# Tuning an antibody Fv against a Streptomyces DUF2188 protein

The target is a DUF2188 domain-containing protein from Streptomyces, and the sequence used may be a single domain of it. The site combines strands and loops with part of a helix, offering both nonpolar and polar groups.

Target sequence: METQRYTIGKRDEEGFYPVTVDQTPAGTVHRRHGSWYATMPGHPVQRAADRHQAAAHLVTLIDQGKRPPSPLRPPSTHPPTGCAPP

Starting Fv: VH: EVQLVESGAEVKKPGASVKVSCKASGYTFGLSLMHWVRQAPGQRLEWMGWILPFLGNTKYSQKFQDRVTITRDTSASTAYMELSSLRSEDTAIYYCARLIDLNYVRFRKNRRKIIDYWGQGTLVTVSS VL: QSALTQPASVSGSPGQSITISCTGTSSEIGRYNYVSWFQQHPGKAPKLMLYDVSNRPSGVSSRFSGSKSGNTASLTISGLQAEDEADYYCSSQSGISIYVFGGGTKLTVL

A model of the two together, with the target as the first chain:
């Protein structure tokens, strides 16, 4: 059985699930309009099909934050979400 | 309640460095950006950068990126801003702040808890 | 290093309404609603008055309102009072992770 690096906690009253990565709080996941979204402060919102894929994005963001980006090759991105029109 | 307490005033000579600390309490330190913003006497606010404490990653203003270093000590709930190669124009009040992350707050229904918090400011004077 | 553009000063009499403009680029203001407004009295840290263009934090008077048209955001203060005399800054969260402040506007209440 592989060791999972994240834990999805209990949903709060607004529908957000706290996520820990490597035993450290890392952000949240939540569902909106049939999709799941991972949020981490200072980073674009990441869209996923389910809560586990959303939490895995937080792991990816953490691993990307530990490495300097390569010149002229931005990190992989997903469609933006937090920029919905007013 | 949330408090941000900064280190005391500093007097420095040109060419030196200064390191200002900001001790946070009353919230989860690791999960909120800590910003540094300065204000020279009679001048505008200038954003210097932020740190996300649990990860340690930073983003810097283009103006300061060659001279500023923002760090943290998560076990002490403390952020640090170090500005090197000081000049007289670096004389300013330096604030730490927990500013609103607008991308995050749009997904929350309870808007009553969305408040910015600022340290008391640290005066750094650079003079010969 | 570029700042959002604000008028250097505005003035008004008690009871009047005033508007402070904040102009930036499409990526700073026009495309997104990442505009906040701060009030700063002399010797004090700034205080958030509006976020997301027009939303008021708890404890901020309904006399403060905000709007946006194109690349220009506006702060309107109605029923002007002596205690409104302060410096006002707009800010943008450009590109989600970058912050930019405006040049600031000194409001004088005559």
């Amino acid at each position: 059985m592989e060791t999972q690096r994240y834990t999805i906690g209990k949903r709060d009253e607004e529908g957000f699930y706290p996520v820990t990565v490597d035993q450290t709080p890392a952000g949240t996941v939540h569902r909106r309009h049939g999709s799941w979204y991972a949020t981490m402060p200072g980073h674009p919102v990441q869209r996923a099909a389910d809560r586990h894929q959303a939490a895995a994005h937080l792991v990816t963001l953490i691993d990307q934050g530990k490495r300097p980006p390569s010149p002229l090759r931005p990190p992989s991105t997903h469609p933006p979400t937090g920029c919905a029109p007013p | 309640e949330v408090q941000l307490v900064e280190s005391g005033a500093e007097v420095k000579k040109p060419g030196a460095s200064v390191k200002v600390s900001c001790k946070a309490s009353g919230y989860t330190f690791g999960l909120s950006l800590m910003h540094w913003v300065r204000q020279a006497p009679g001048q505008r606010l200038e954003w210097m950068g932020w740190i996300l404490p649990f990860l340690g990653n930073t983003k810097y203003s283009q103006k300061f990126q060659d001279r500023v270093t923002i760090t943290r000590d998560t076990s002490a709930s403390t952020a640090y801003m170090e500005l090197s190669s000081l000049r007289s124009e670096d004389t300013a009040i330096y604030y730490c702040a927990r500013l609103i992350d607008l991308n995050y707050v749009r997904f929350r229904k309870n808007r009553r808890k969305i408040i910015d918090y600022w340290g008391q400011g640290t005066l750094v004077t650079v003079s010969s | 290093q570029s700042a959002l553009t604000q008028p250097a000063s505005v003035s008004g009499s008690p009871g009047q309404s005033i508007t402070i403009s904040c102009t930036g680029t499409s990526s700073e203001i026009g495309r997104y609603n990442y505009v906040s407004w701060f009030q700063q009295h002399p010797g004090k840290a700034p205080k958030l008055m509006l976020y997301d263009v027009s939303n008021r934090p708890s404890g901020v008077s309904s006399r403060f309102s905000g709007s946006k048209s194109g690349n220009t955001a506006s702060l309107t203060i109605s029923g002007l009072q002596a205690e409104d005399e302060a410096d006002y800054y707009c800010s943008s969260q450009s590109g989600i992770s970058i912050y930019v402040f405006g040049g600031g506007t000194k409001l004088t209440v005559l």

All structures and binding outcomes here come from computational modelling, and none is an experimental measurement. Numbering runs sequentially along each chain. Binder residues are marked VH or VL, and unmarked residues belong to the target. Each variant is compared with the parent sequence, the best design up to that point.

## 1. What does VL glycine 95 to glutamate do?

Prediction: The mutation is predicted to strengthen binding greatly. Glycine at this CDR-L3 position makes no steady target contact, whereas glutamate rests against Pro44. No salt bridge appears, so the gain may come from the side chain's methylene groups covering the proline ring. VL Glu95 joins the parent sequence.

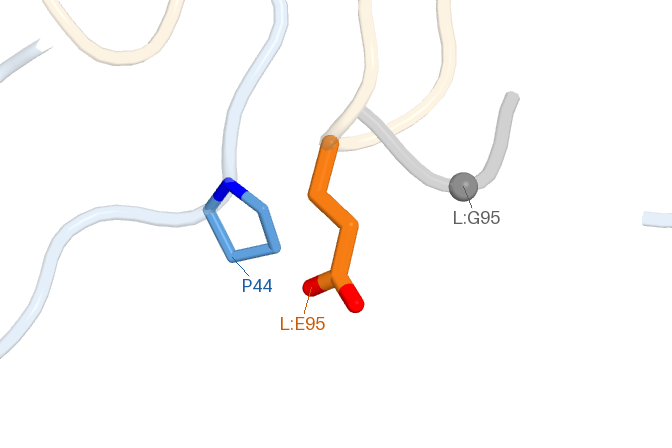
VL glycine 95 to glutamate beside Pro44, with the old binder overlaid on the new pose, the old residue gray, the new orange and the target blue. Throughout, dashed lines are the polar contacts of just the one model drawn; only those that persist from model to model count as bonds in the text.

## 2. How does VH leucine 55 to proline fare?

Prediction: Much weaker binding is predicted. The CDR-H2 leucine touches Ile62 on the target's helix, while the proline variant cannot be placed reliably on the target. Proline has less nonpolar reach and restricts the backbone, and either could matter. The parent sequence keeps leucine.

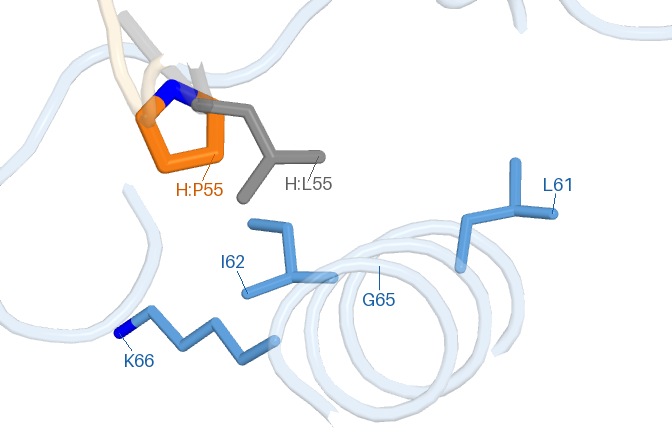
VH leucine 55 to proline, overlaid on the parent pose near Leu61, Ile62, Gly65 and Lys66.

## 3. What follows from VH leucine 31 to valine?

Prediction: This variant is predicted to weaken binding sharply and is dropped. Leucine in CDR-H1 lies against Pro25 and Ala26; with valine, the model finds no dependable arrangement of the complex. Valine is also nonpolar, but it is shorter and branches nearer the backbone, so it may fit this strand poorly.

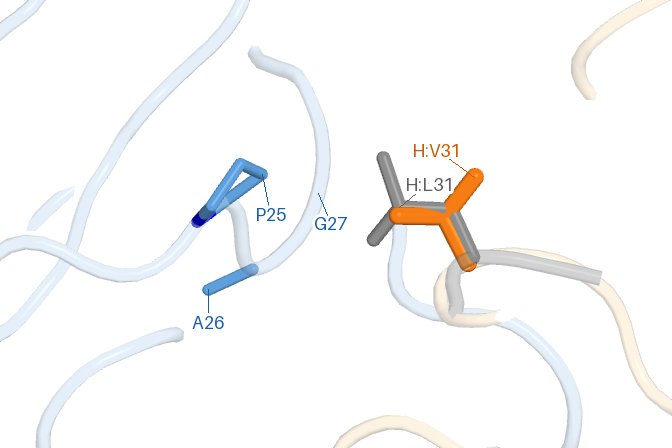
VH leucine 31 to valine, placed on the parent pose beside Pro25, Ala26 and Gly27.

## 4. What happens with VH tryptophan 50 to threonine?

Prediction: Predicted binding weakens a great deal, so tryptophan stays. Its broad ring in CDR-H2 covers Gly42, where the lack of a side chain lets a flat surface approach the backbone. Threonine probably cannot fill that space, and the variant's position on the target is uncertain.

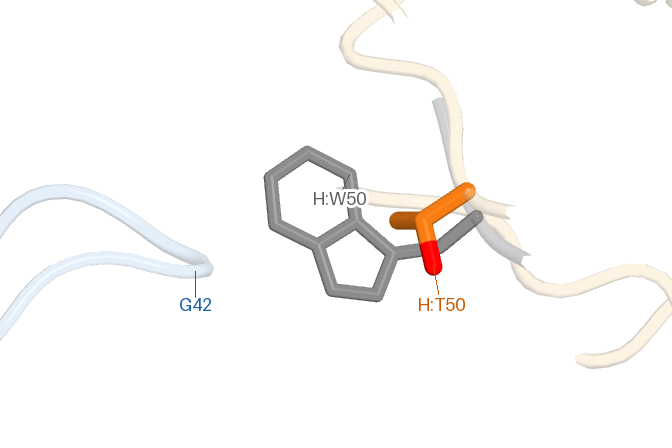
VH tryptophan 50 to threonine, superposed on the parent pose at Gly42.

## 5. How does VL isoleucine 98 to tryptophan affect binding?

Prediction: The mutation is predicted to weaken binding substantially and is set aside. Neither residue holds a steady target contact from this CDR-L3 position, yet the pose shifts. Direct contacts do not explain the loss, though the bulky ring might disturb its surroundings in the antibody.

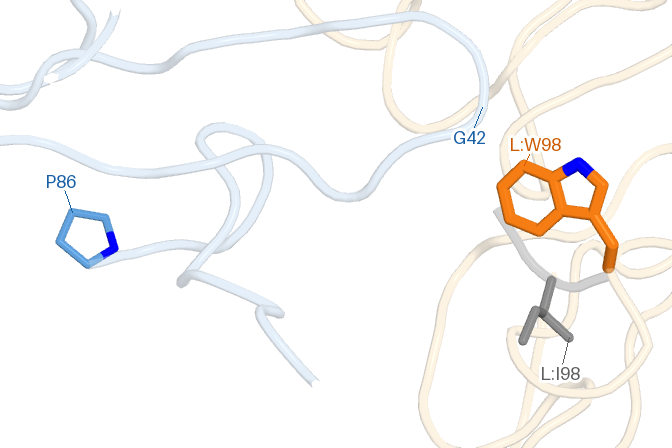
VL isoleucine 98 to tryptophan, shown with Gly42 and Pro86.

## 6. What about VL isoleucine 98 to leucine?

Prediction: Binding is predicted to stay about the same. Where isoleucine has no lasting contact, leucine just grazes His78, and the shifted pose brings VL Ile96 against His43. A side chain of equal size seems to be tolerated where tryptophan is not. The parent sequence is unchanged.

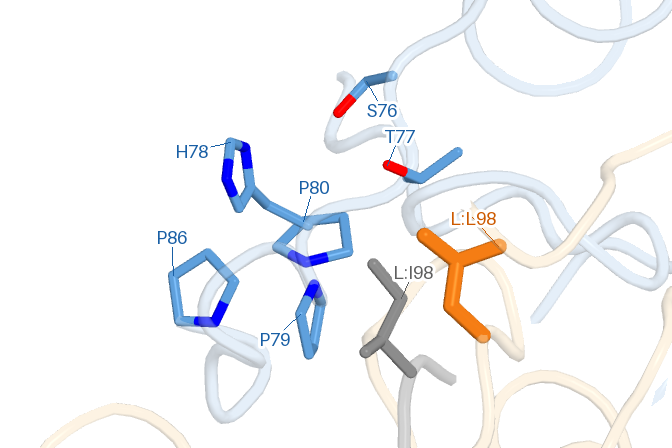
VL isoleucine 98 to leucine, shown with Ser76 through Pro80 and with Pro86.

## 7. What does VH leucine 31 to tyrosine do?

Prediction: Tyrosine is predicted to weaken binding, though less severely than valine. The pose moves, and the ring keeps leucine's contact with Pro25 but loses Ala26. With both a smaller and a larger residue doing worse, leucine's size and shape appear to suit this spot, and it is retained.

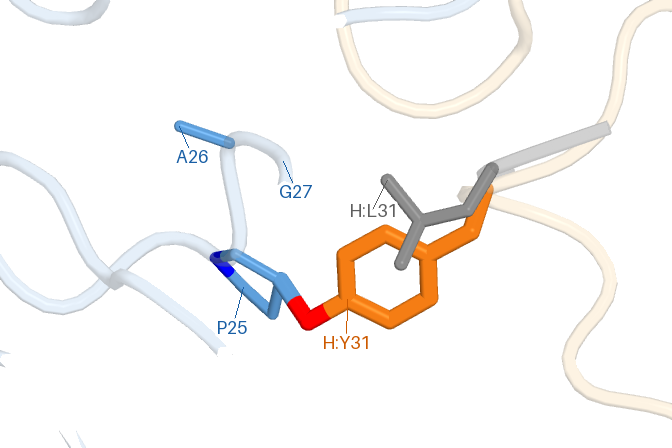
VH leucine 31 to tyrosine next to Pro25, Ala26 and Gly27.

## 8. How does VH phenylalanine 54 to aspartate fare?

Prediction: The model predicts far weaker binding, and the variant is discarded. The CDR-H2 phenylalanine nestles among Thr24, Ala26, Met40 and Ile62, a mostly nonpolar patch. With aspartate, no trustworthy binding geometry emerges. Losing the ring and putting a charge against that patch are both likely to be costly.

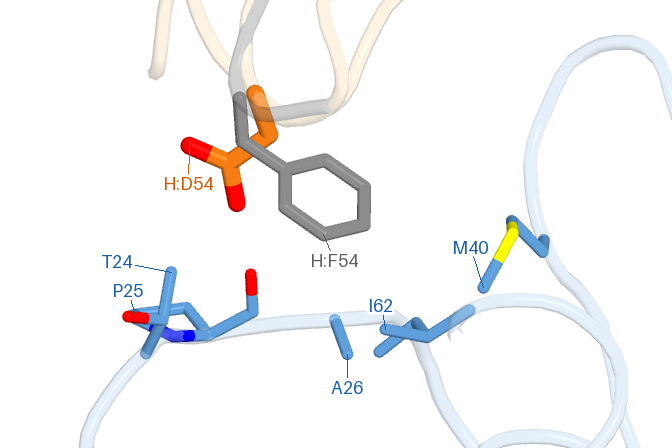
VH phenylalanine 54 to aspartate, overlaid on the parent pose among Thr24, Pro25, Ala26, Met40 and Ile62.

## 9. What follows from VH phenylalanine 107 to tryptophan?

Prediction: This mutation is predicted to weaken binding markedly. Phenylalanine in CDR-H3 sits against Phe16, His30 and Arg32. In a shifted pose, tryptophan keeps His30 and Arg32 and reaches Tyr37 and Val45, but gives up Phe16. The new contacts apparently do not make up for the lost aromatic partner or the displacement, so phenylalanine remains.

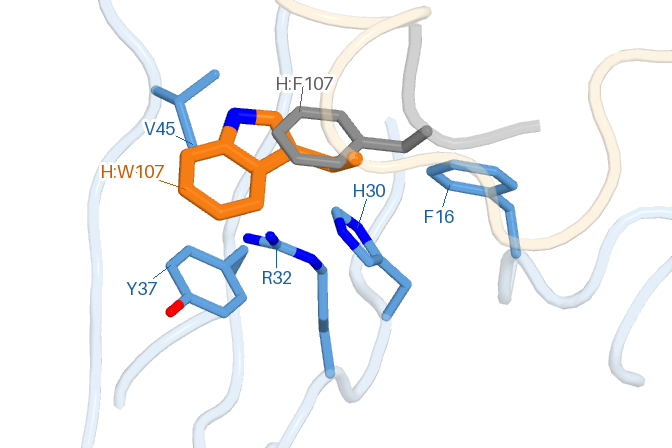
VH phenylalanine 107 to tryptophan with Phe16, His30, Arg32, Tyr37 and Val45.

## 10. What happens with VL serine 97 to aspartate?

Prediction: A large drop in binding is predicted, and serine is kept. This CDR-L3 serine only brushes Gly42, yet the aspartate variant has no well-defined placement. So faint a contact explains little, although a carboxylate could be hard to accommodate close to the target's backbone.

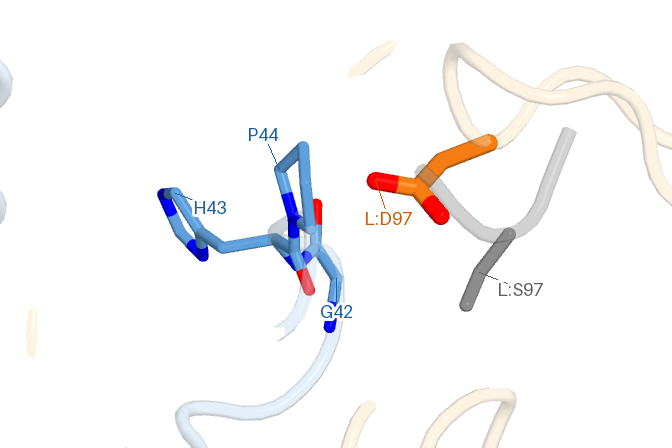
VL serine 97 to aspartate, placed on the parent pose near Gly42, His43 and Pro44.

## 11. How does VH leucine 33 to glutamine affect binding?

Prediction: Glutamine is predicted to weaken binding considerably and is not carried forward. Leucine in CDR-H1 presses against Pro41 and Gly42, whereas the variant's docking is unresolved. A polar amide is probably a poor substitute for hydrocarbon against the proline ring.

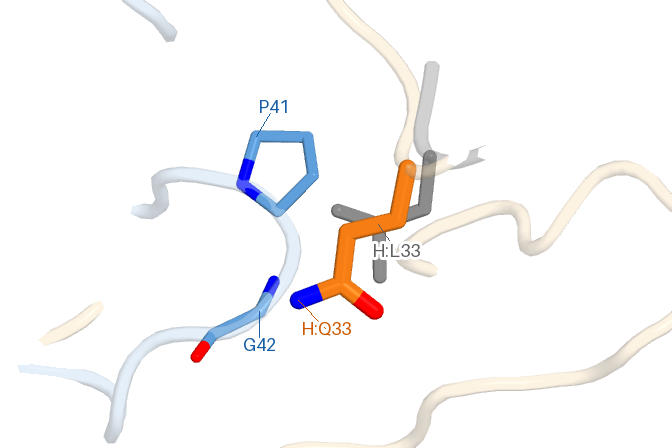
VH leucine 33 to glutamine, superposed on the parent pose at Pro41 and Gly42.

## 12. What does VH leucine 52 to tyrosine do?

Prediction: Weaker binding is predicted, so leucine stays. Tyrosine preserves this CDR-H2 position's contacts with Met40 and Pro41 and adds a hydrogen bond to the Ala26 backbone. However, the pose shifts, VH Phe54 leaves Met40, and VH Asp101 loses its hydrogen bond to the Gly42 backbone. The larger ring seems to cost its neighbours more than it contributes.

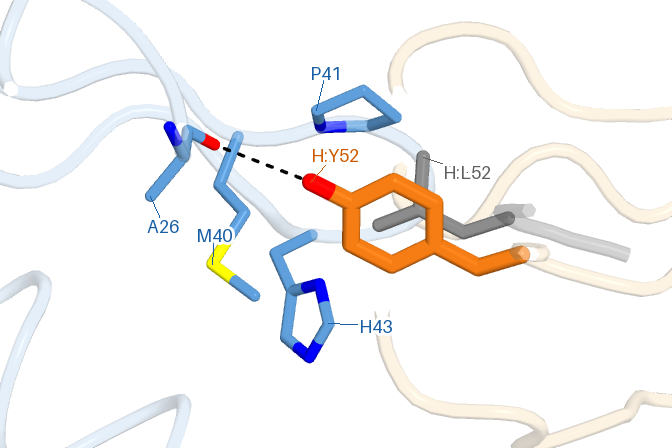
VH leucine 52 to tyrosine with Ala26, Met40, Pro41 and His43.

## 13. How does VH asparagine 103 to serine fare?

Prediction: The variant is predicted to weaken binding steeply and is left behind. Asparagine in CDR-H3 lies against Val45, while with serine the model cannot settle on a bound position. Both residues are polar, so asparagine's extra reach or its amide may be what matters.

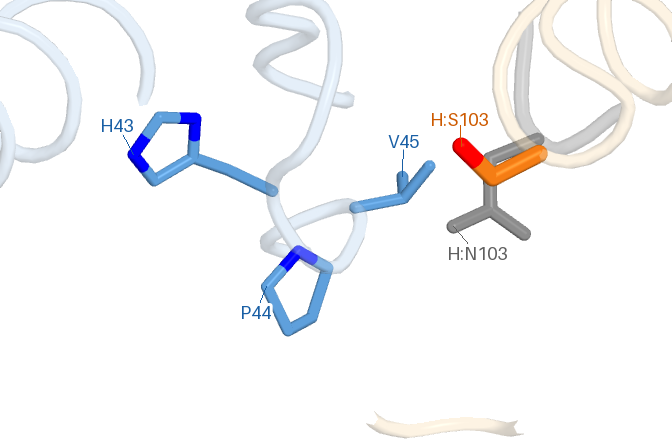
VH asparagine 103 to serine, overlaid on the parent pose beside His43, Pro44 and Val45.

## 14. What follows from VL isoleucine 96 to phenylalanine?

Prediction: Predicted binding is essentially unchanged. Both side chains meet Pro44 from CDR-L3, suggesting that an aliphatic or an aromatic surface serves about equally well here. With no clear gain, the parent sequence keeps isoleucine.

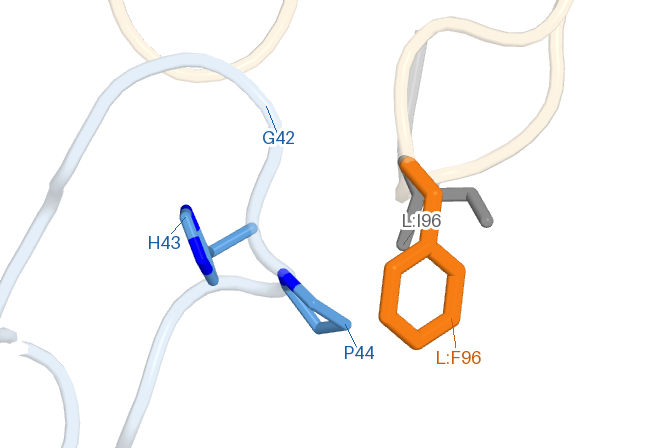
VL isoleucine 96 to phenylalanine near Gly42, His43 and Pro44.

## 15. What happens with VH asparagine 57 to phenylalanine?

Prediction: The mutation is predicted to strengthen binding. Asparagine in CDR-H2 only skims His43, whereas phenylalanine settles against Met40, Ile62 and Gly65, plausibly burying more nonpolar surface. As the pose adjusts, VH Leu55 gains Thr24 and Met40, VH Phe54 trades Thr24 and Ala26 for Pro25, and VH Leu31 loses Ala26. VH Phe57 joins VL Glu95 in the parent sequence.

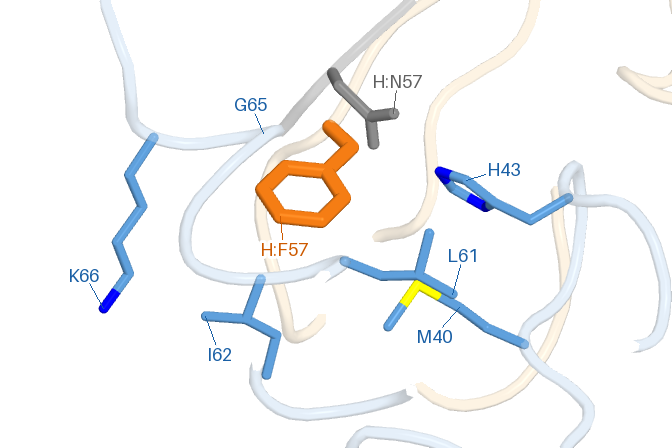
VH asparagine 57 to phenylalanine with Met40, His43, Leu61, Ile62, Gly65 and Lys66.

## 16. How does VH leucine 55 to asparagine affect binding?

Prediction: Binding is predicted to weaken greatly, and leucine is retained. It now contacts Thr24, Ala26, Met40 and Ile62, while asparagine scarcely reaches Met40. The pose shifts and VH Phe57 loses Met40 and Ile62. New contacts from VH Phe54 to Ala26, VH Asn110 to Glu14 and VL Ile96 to Pro44 do not compensate. Together with the proline result, this suggests a need for leucine's nonpolar reach.

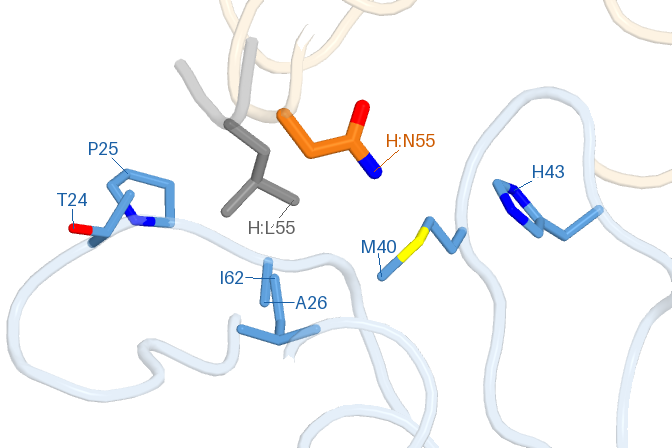
VH leucine 55 to asparagine with Thr24, Pro25, Ala26, Met40, His43 and Ile62.

## What does this target want from a binder?

The best design carries VL glycine 95 to glutamate and VH asparagine 57 to phenylalanine. Its interface is modelled with confidence, and it is predicted to bind far more strongly than the starting Fv.

Final Fv: VH: EVQLVESGAEVKKPGASVKVSCKASGYTFGLSLMHWVRQAPGQRLEWMGWILPFLGFTKYSQKFQDRVTITRDTSASTAYMELSSLRSEDTAIYYCARLIDLNYVRFRKNRRKIIDYWGQGTLVTVSS VL: QSALTQPASVSGSPGQSITISCTGTSSEIGRYNYVSWFQQHPGKAPKLMLYDVSNRPSGVSSRFSGSKSGNTASLTISGLQAEDEADYYCSSQSEISIYVFGGGTKLTVL

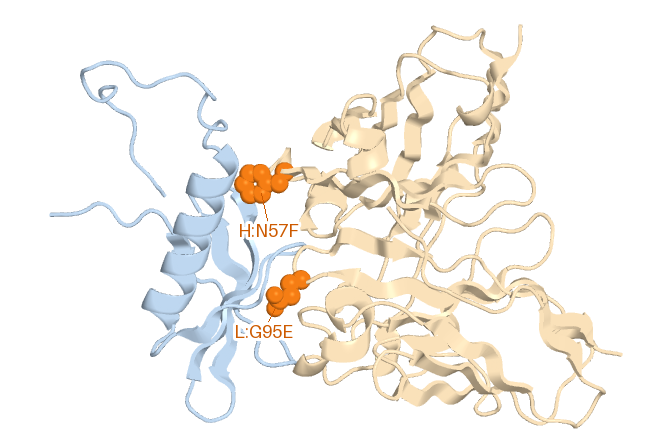
The whole final complex, with the target pale blue, the binder pale orange and side chains that differ from the start as orange spheres.

The predictions favor nonpolar coverage of the patch running from Thr24, Pro25 and Ala26 across Met40 to Ile62 and Gly65, supplied by VH Phe54, Leu55 and Phe57. Around Pro41 and Gly42 they favor leucines at VH 33 and 52 and a broad tryptophan at VH 50. At Pro44, glutamate is preferred to glycine at VL 95. Leucine is also the preferred residue tried at VH 31, although it is not among the final design's main contacts.

In CDR-H3, the predictions favor VH Phe107 against Phe16, His30, Arg32 and Val45, and asparagine at VH 103, which in the final model hydrogen-bonds to the His43 backbone. VH Asp101 bonds to the Gly42 backbone, and Glu14 forms a salt bridge with VH Arg108 and a backbone hydrogen bond with VH Asn110, though no variant tests these three binder positions.

The predictions argue against shrinking the nonpolar contact residues or making them polar, against aspartate at VL 97, and against larger rings at VH 31, 52 and 107 or VL 98. They favor adding side-chain surface where a residue makes little contact and a nonpolar part of the target lies within reach.